Reshaping a minibinder against a DUF3850 protein

The binder covers a mostly helical surface on a DUF3850 domain-containing protein from Vibrionaceae. This surface runs from charged and polar residues, through a hydrophobic patch, to a short loop, and the 70-residue minibinder lays its strands across it.

Target sequence: MNNFTLHEVKIQSVHFTEILAGRKTHEVRLNDRNYQVGDCLNLKEIDDNGDYTGQEMNSQITHVLEGGQYGLAEGWCVLSLANTTPMQGIRLIGYLRDRLQENCDCTEAAYPLIEKAGCTTDDAKRTVEAGRCWVDEANHFLKKIGEGVA

Starting binder sequence: RDLLSSGFAYVPDESDAIDFLKDRGFSDLERLEQKGYRFLQLTRDNIVAIVAIRKDGDRLRAVNMILVKR

In silico complex, binder last:
Amino acid sequence: MNNFTLHEVKIQSVHFTEILAGRKTHEVRLNDRNYQVGDCLNLKEIDDNGDYTGQEMNSQITHVLEGGQYGLAEGWCVLSLANTTPMQGIRLIGYLRDRLQENCDCTEAAYPLIEKAGCTTDDAKRTVEAGRCWVDEANHFLKKIGEGVA
Amino acid sequence: RDLLSSGFAYVPDESDAIDFLKDRGFSDLERLEQKGYRFLQLTRDNIVAIVAIRKDGDRLRAVNMILVKR
Repeated sequence: MNNFTLHEVKIQSVHFTEILAGRKTHEVRLNDRNYQVGDCLNLKEIDDNGDYTGQEMNSQITHVLEGGQYGLAEGWCVLSLANTTPMQGIRLIGYLRDRLQENCDCTEAAYPLIEKAGCTTDDAKRTVEAGRCWVDEANHFLKKIGEGVA
Repeated sequence: RDLLSSGFAYVPDESDAIDFLKDRGFSDLERLEQKGYRFLQLTRDNIVAIVAIRKDGDRLRAVNMILVKR
């Protein structure tokens, strides 16, 4: 049984973009919702006119800093948000890399079949070469960001 | 619903790939094996489709499609 609350809130496009990119990990809000650690914040993007853009995201509240300290007014709070977007992206990149590697391996194994069918392998070989380069790029990227440590 | 929790990209079954190609005029289905990989081969005019098949438990998945011209 899950007792956590889902809080639907509006967020300006500029701030939504920063959260989506993983650069902004917090929200400053009037605590009129009694935000609790473990609650989910559903962020619905609005444009400069206040109209919903149709984009939204969810993030779990991991910490609540109450106001009345550090220059934050009483009744306000800073919500720390779990940002799963970068981790989801890392996992997706790893998955796509594995599928690309498999496609390269299968295509290479098919070279004799292509030749037997009376066709050239030139395009297939070029595709495999490019695909293996992208696999190398993905491996380099994942190593650089420390996926194995995270 | 959750893309990461449900795994990545739906991979069509062998039957879906065959239907897709037959709907587009391909015919003369052959089942081939090369270097431990399973393949389907279908032909339409001067175009040959070679489809790589991976067995995932009881399911046969179409994991790659190569289109070549004679």

All structures and outcomes here are computed predictions, with no binding measured. Below, residues numbered up to 70 are the binder's, and higher numbers are the target's. Each candidate is made from the template, the best design so far, and compared with it.

The first candidate combines L4→R, F8→D and Q34→R. L4 touches target R91, F8 touches L92 and Y95, and Q34 lies against P112 and L113. The set is predicted to be affinity-neutral. R34 keeps P112 and hydrogen-bonds to the A109 backbone, while positions 4 and 8 lose their contacts, which may therefore matter little.

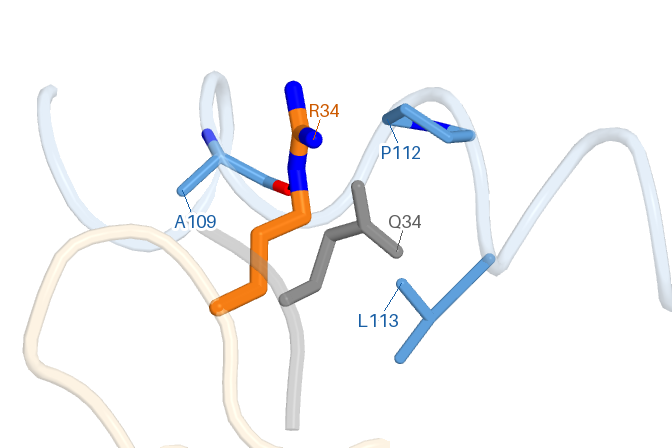
Q34→R beside A109, P112 and L113, with the old side chain gray, the new one orange and target residues blue. Dashes in these pictures mark polar contacts in a single prediction; the description keeps to bonds found in a majority of the models.

Next come F8→S, I50→V and V68→L. F8 meets L92 and Y95, I50 meets L113 and I114, and V68 meets I114 and C119. With these substitutions, binding is expected to be poorer. No reliable pose emerges, though disturbed packing around I114 is a plausible cause.

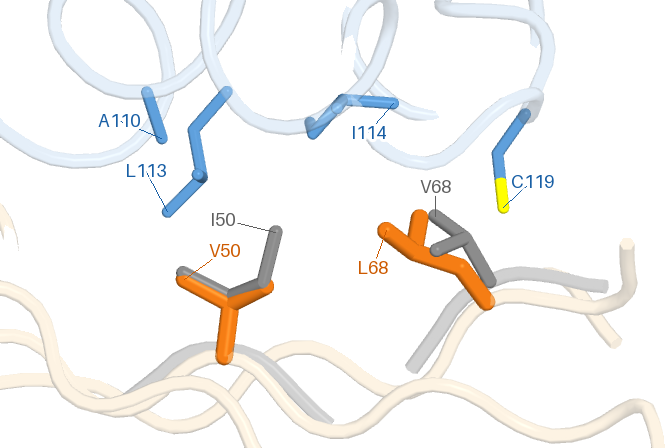
V68→L and I50→V near target L113, I114 and C119.

I50→F alone alters the residue facing L113 and I114. The predicted grip tightens, and this becomes the template. F50 keeps both partners, while V48 leaves A117. The larger ring probably fills the hydrophobic patch more fully.

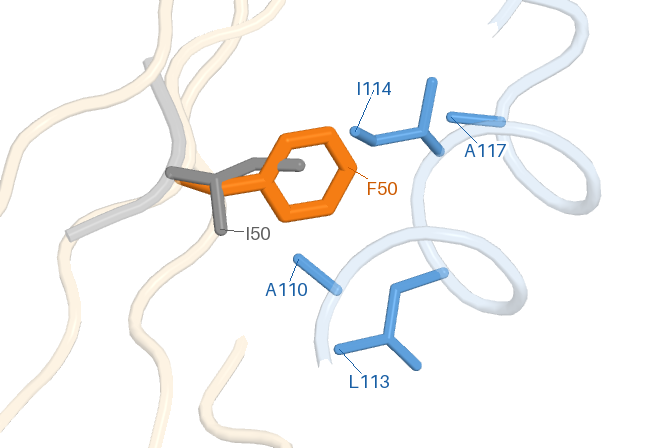
I50→F among target A110, L113, I114 and A117.

L4→W and K35→F replace residues now touching Q88 and A109, respectively. All told, the candidate is modelled to bind no differently. W4 finds no stable partner, and F35 adds P112 to A109 without evident benefit.

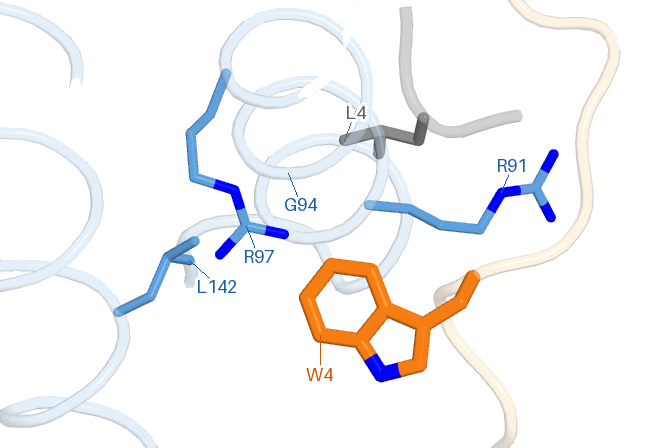
L4→W near target R91, G94 and R97, with the old binder laid onto the new pose.

Y37→F removes the hydroxyl from a ring resting on D105, C106 and A109. Per the model, this probably leaves affinity unaltered. F37 keeps the same neighbours, suggesting that the hydroxyl adds little.

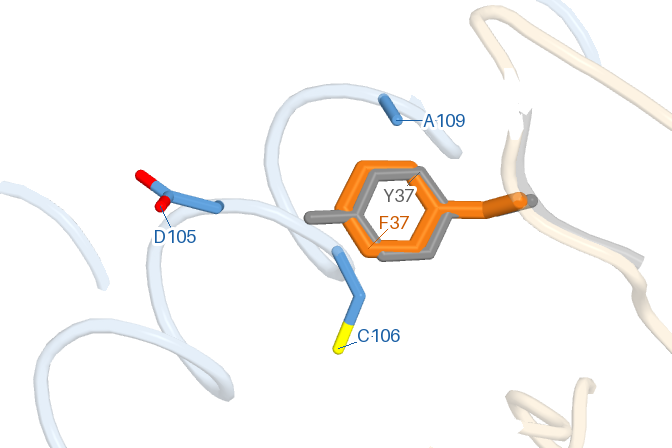
Y37→F beside target D105, C106 and A109.

Q34→R, F50→V and N64→S come together. Q34 and F50 cover P112 through I114, while N64 hydrogen-bonds to T107 and the N103 backbone. Against the template, the candidate ranks far lower for predicted binding. It cannot be placed with confidence, and losing the F50 ring is one possible reason.

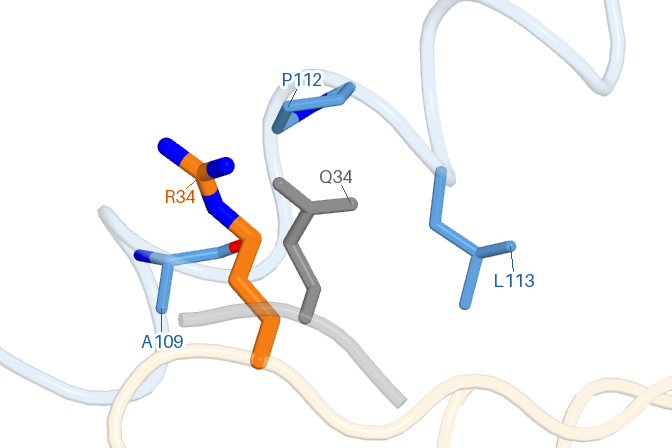
Q34→R near target A109, P112 and L113.

Another candidate carries E33→R, Q34→A and V63→L. E33 has no regular partner, Q34 contacts P112 and L113, and V63 grazes E102 and N103. The set is predicted to be strongly affinity-reducing. Without a dependable pose, contacts cannot explain why.

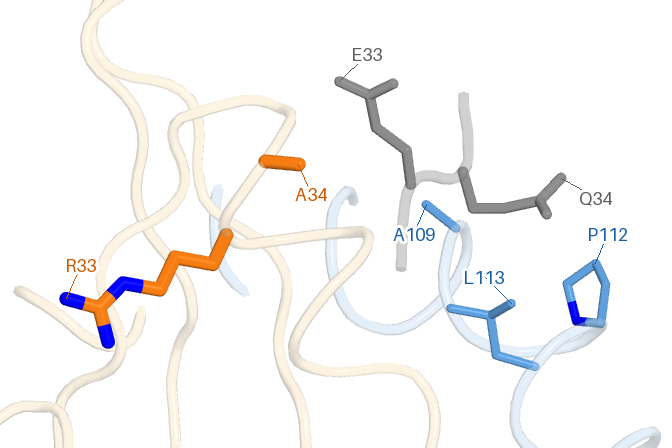
Q34→A and E33→R near target A109, P112 and L113, with the variant laid onto the earlier pose.

Q41→L, V68→I and R70→Y sit near the target's loop. Q41 brushes A117, V68 touches I114 and C119, and R70 touches C119 and hydrogen-bonds to the A117 backbone. If these are made, binding is expected to be far poorer. The pose is uncertain, but losing R70's hydrogen bond may contribute.

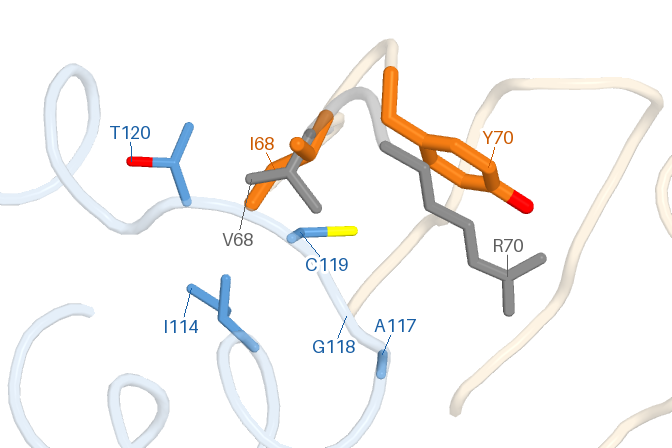
V68→I and R70→Y near target I114, A117 and C119.

The binder is next altered by L32→N and Q34→I, where both old residues touch L113 and Q34 also reaches P112. Its modelled grip stays as it was. Both replacements retain L113. Elsewhere R61 gains a salt bridge to E102 while N64 loses N103, so gains and losses may cancel.

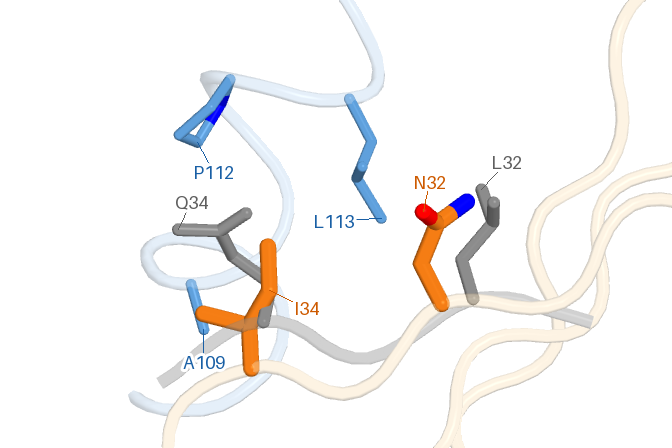
Q34→I and L32→N beside target A109, P112 and L113.

Q34→L, F39→Y and F50→Q all change residues around L113, with F39 also covering A109 and A110. Overall, the candidate is predicted to bind far more weakly, and it has no trustworthy pose. Polar glutamine probably suits the hydrophobic patch badly, although its effect is not isolated.

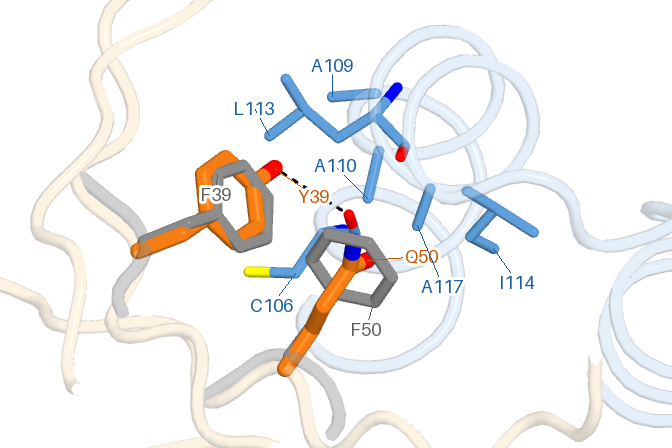
F39→Y and F50→Q near target A109, A110, L113 and I114.

F39→L and R70→L replace the ring over A109, A110 and L113 and the arginine bonded to A117. By the model's estimate, they lower affinity sharply. No clear pose results, and either the lost ring or the lost polar side chain could be responsible.

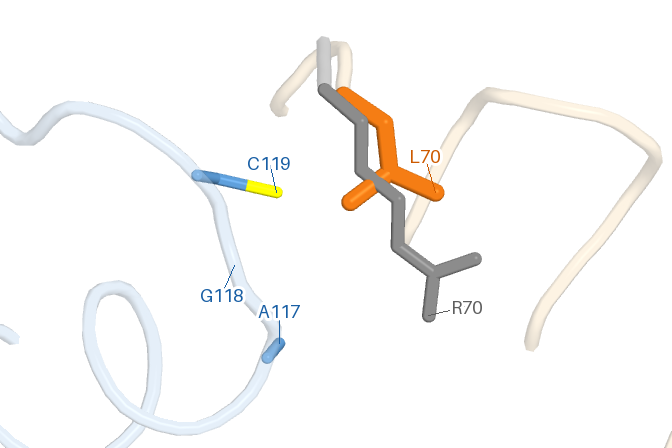
R70→L beside target A117, G118 and C119.

F50→Q and I66→N put amides where F50 meets L113 and I114 and where I66 meets T107. This candidate ranks below the template for predicted binding. Both new residues only skim those partners and A110, consistent with a loss of close hydrophobic packing.

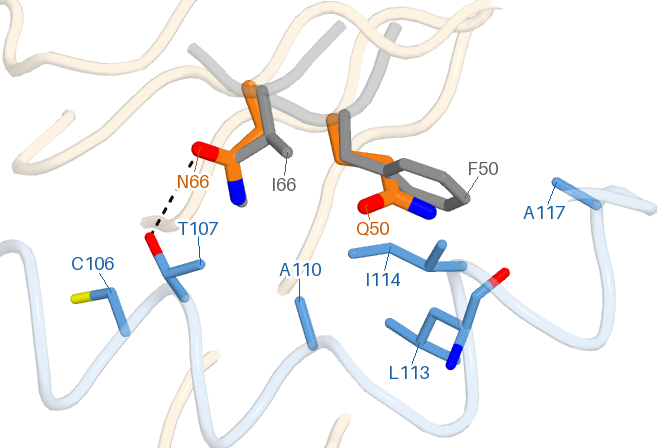
F50→Q and I66→N near target T107, A110, L113 and I114.

L4→H, F8→N and R54→W follow. L4 touches Q88, F8 touches L92 and Y95, and R54 pairs with E102 while lying near the like-charged R99. The prediction is affinity-neutral. None of the replacements holds a lasting contact. The first strand's contacts again look dispensable, and relief of repulsion may offset the lost salt bridge.

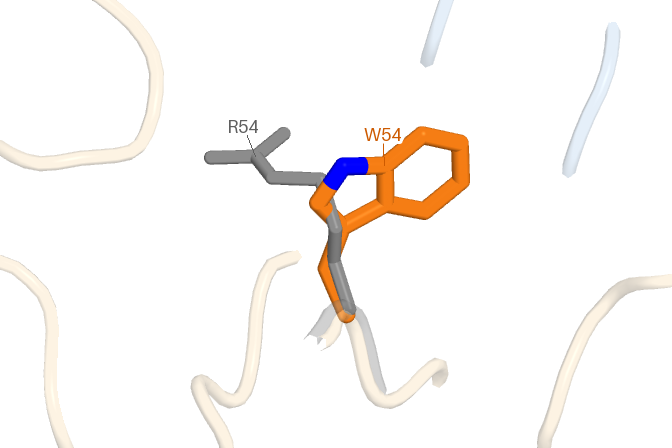
R54→W, with the old binder laid onto the new pose and no target residue close enough to draw.

Y37→R and N64→I replace the ring on D105, C106 and A109 and the asparagine bonded to N103 and T107. With both made, binding is expected to be better, and this becomes the template. R37 forms salt bridges with E102 and D105, while I64 has no stable contact. The pose shifts, letting binder D2 hydrogen-bond to T120 and the D122 backbone. Charge pairing is a likely contributor, though the substitutions are not separated.

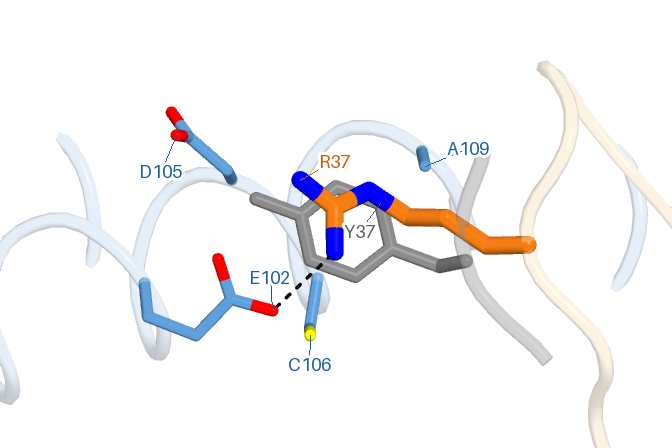
Y37→R near target E102, D105 and C106, with the old binder laid onto the new pose.

R37→K, F39→Y and R70→N alter that salt-bridging arginine, the ring over A109, A110 and L113, and a terminal residue now meeting G118 and T120. The computed grip tightens, and all three are carried forward. K37 lies against D105, C106 and A109, while R61 picks up a salt bridge to E102. Y39 hydrogen-bonds to the C106 backbone, possibly anchoring the ring. N70 keeps a backbone-to-backbone bond with G118, which needs no particular side chain.

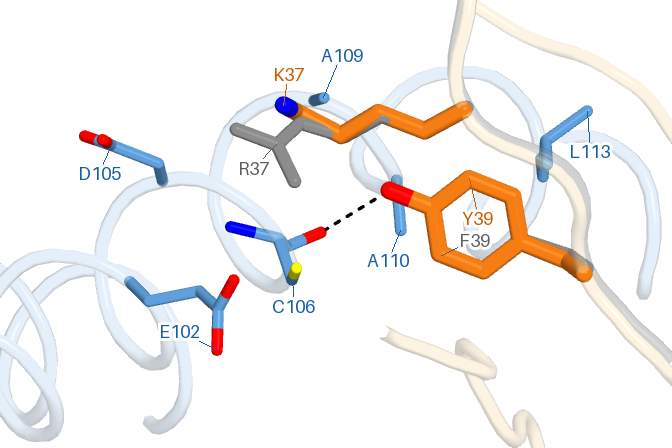
F39→Y and R37→K near target D105, C106, A110 and L113.

R1→K changes a residue that only grazes D123. All told, the candidate is predicted to bind no differently. Lysine preserves both the charge and the marginal contact, which probably explains the tie.

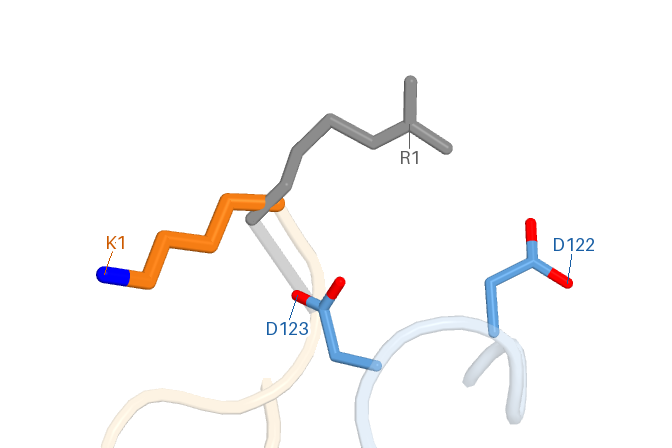
R1→K beside target D122 and D123.

Next are Q34→D, F50→L and K69→R. Q34 touches P112 and L113, F50 spans L113, I114 and A117, and K69 brushes A117 through C119. Per the model, affinity probably falls steeply. R69 bonds to the A117 backbone, but D34 and L50 retain only L113, and K37 loses D105 and C106. Thinner coverage of the helix is the likely cost.

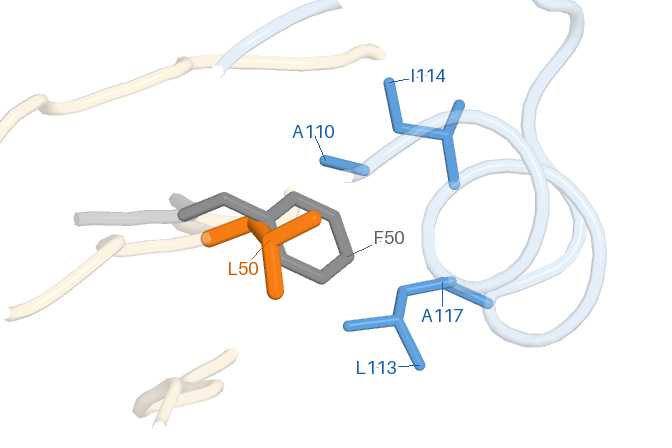
F50→L among target A110, L113, I114 and A117.

R54→I and V63→L replace two neighbours of C106, with R54 also salt-bridging E102 and V63 touching N103. The candidate ranks level with the template for predicted binding. I54 still rests on E102 and C106, and L63 on N103. R61's pairing with E102 may make the lost bridge expendable.

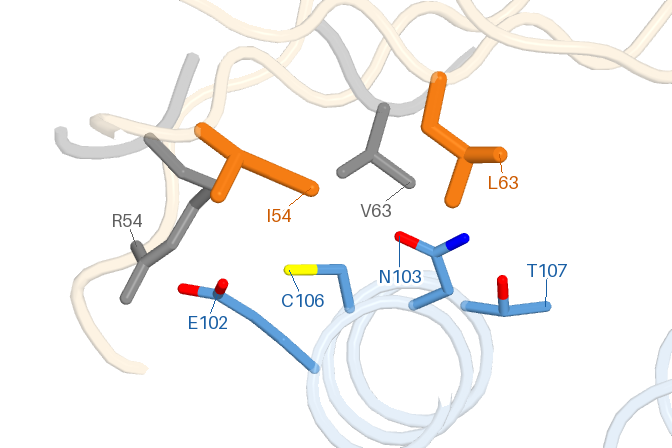
R54→I and V63→L near target E102, N103 and C106.

D2→S, Q34→S and V68→R are tried together. D2 hydrogen-bonds to T120 and nearby backbone but sits close to acidic D122 and D123. Q34 touches P112 and L113, and V68 now only skims C119. The set is predicted to be affinity-enhancing and is kept. S2 holds bonds to T120 and D123 without the negative charge, S34 bonds to the A109 backbone, and R68 remains peripheral. Reduced repulsion and the new hydrogen bond may both help.

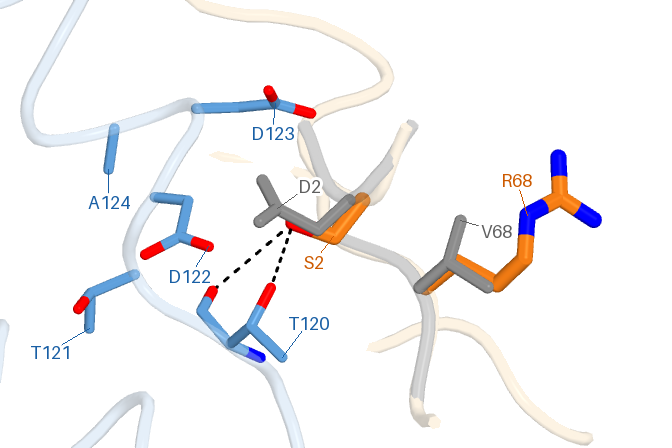
D2→S and V68→R near target T120, D122 and D123.

This candidate is the best overall, with far better predicted binding than the start and a confidently modelled interface. It carries D2→S, Q34→S, Y37→K, F39→Y, I50→F, N64→I, V68→R and R70→N.

Final binder sequence: RSLLSSGFAYVPDESDAIDFLKDRGFSDLERLESKGKRYLQLTRDNIVAFVAIRKDGDRLRAVIMILRKN

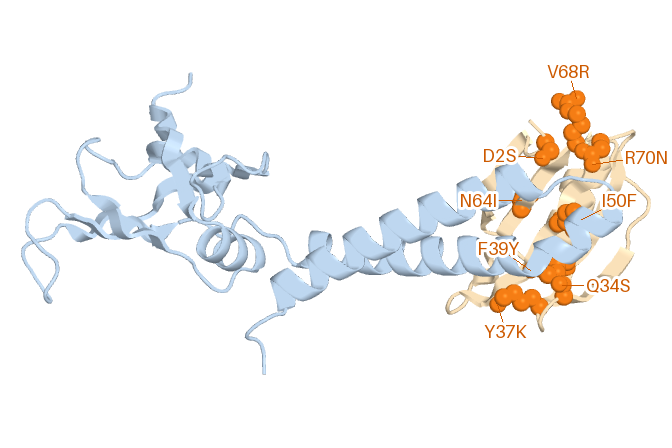
The final complex, with the target pale blue, the binder pale orange and side chains that differ from the start as orange spheres.

The predictions favor an aromatic centre over the target's hydrophobic patch. F50 against L113 and I114 is the only gain traced to a single substitution. Beside it, Y39 combines packing on A109, A110 and L113 with hydrogen bonds to the target backbone. In the final model, L32, V48, M65 and L67 extend this nonpolar face.

Around that centre, they favor positive side chains at positions such as 37 and 61, near target D105 and E102. Small, neutral hydrogen-bonding residues suit position 2, by T120 and D123, and position 34, by A109. These preferences are less certain, because they come from combined substitutions or from the modelled contacts alone. Positions 4, 8 and 54 tolerate considerable change.

The predictions argue against a smaller or polar residue at position 50, since every candidate carrying one fares worse. More tentatively, they discourage removing the ring at 39, placing leucine or tyrosine at 70, and leaving an acidic side chain next to target D122 and D123.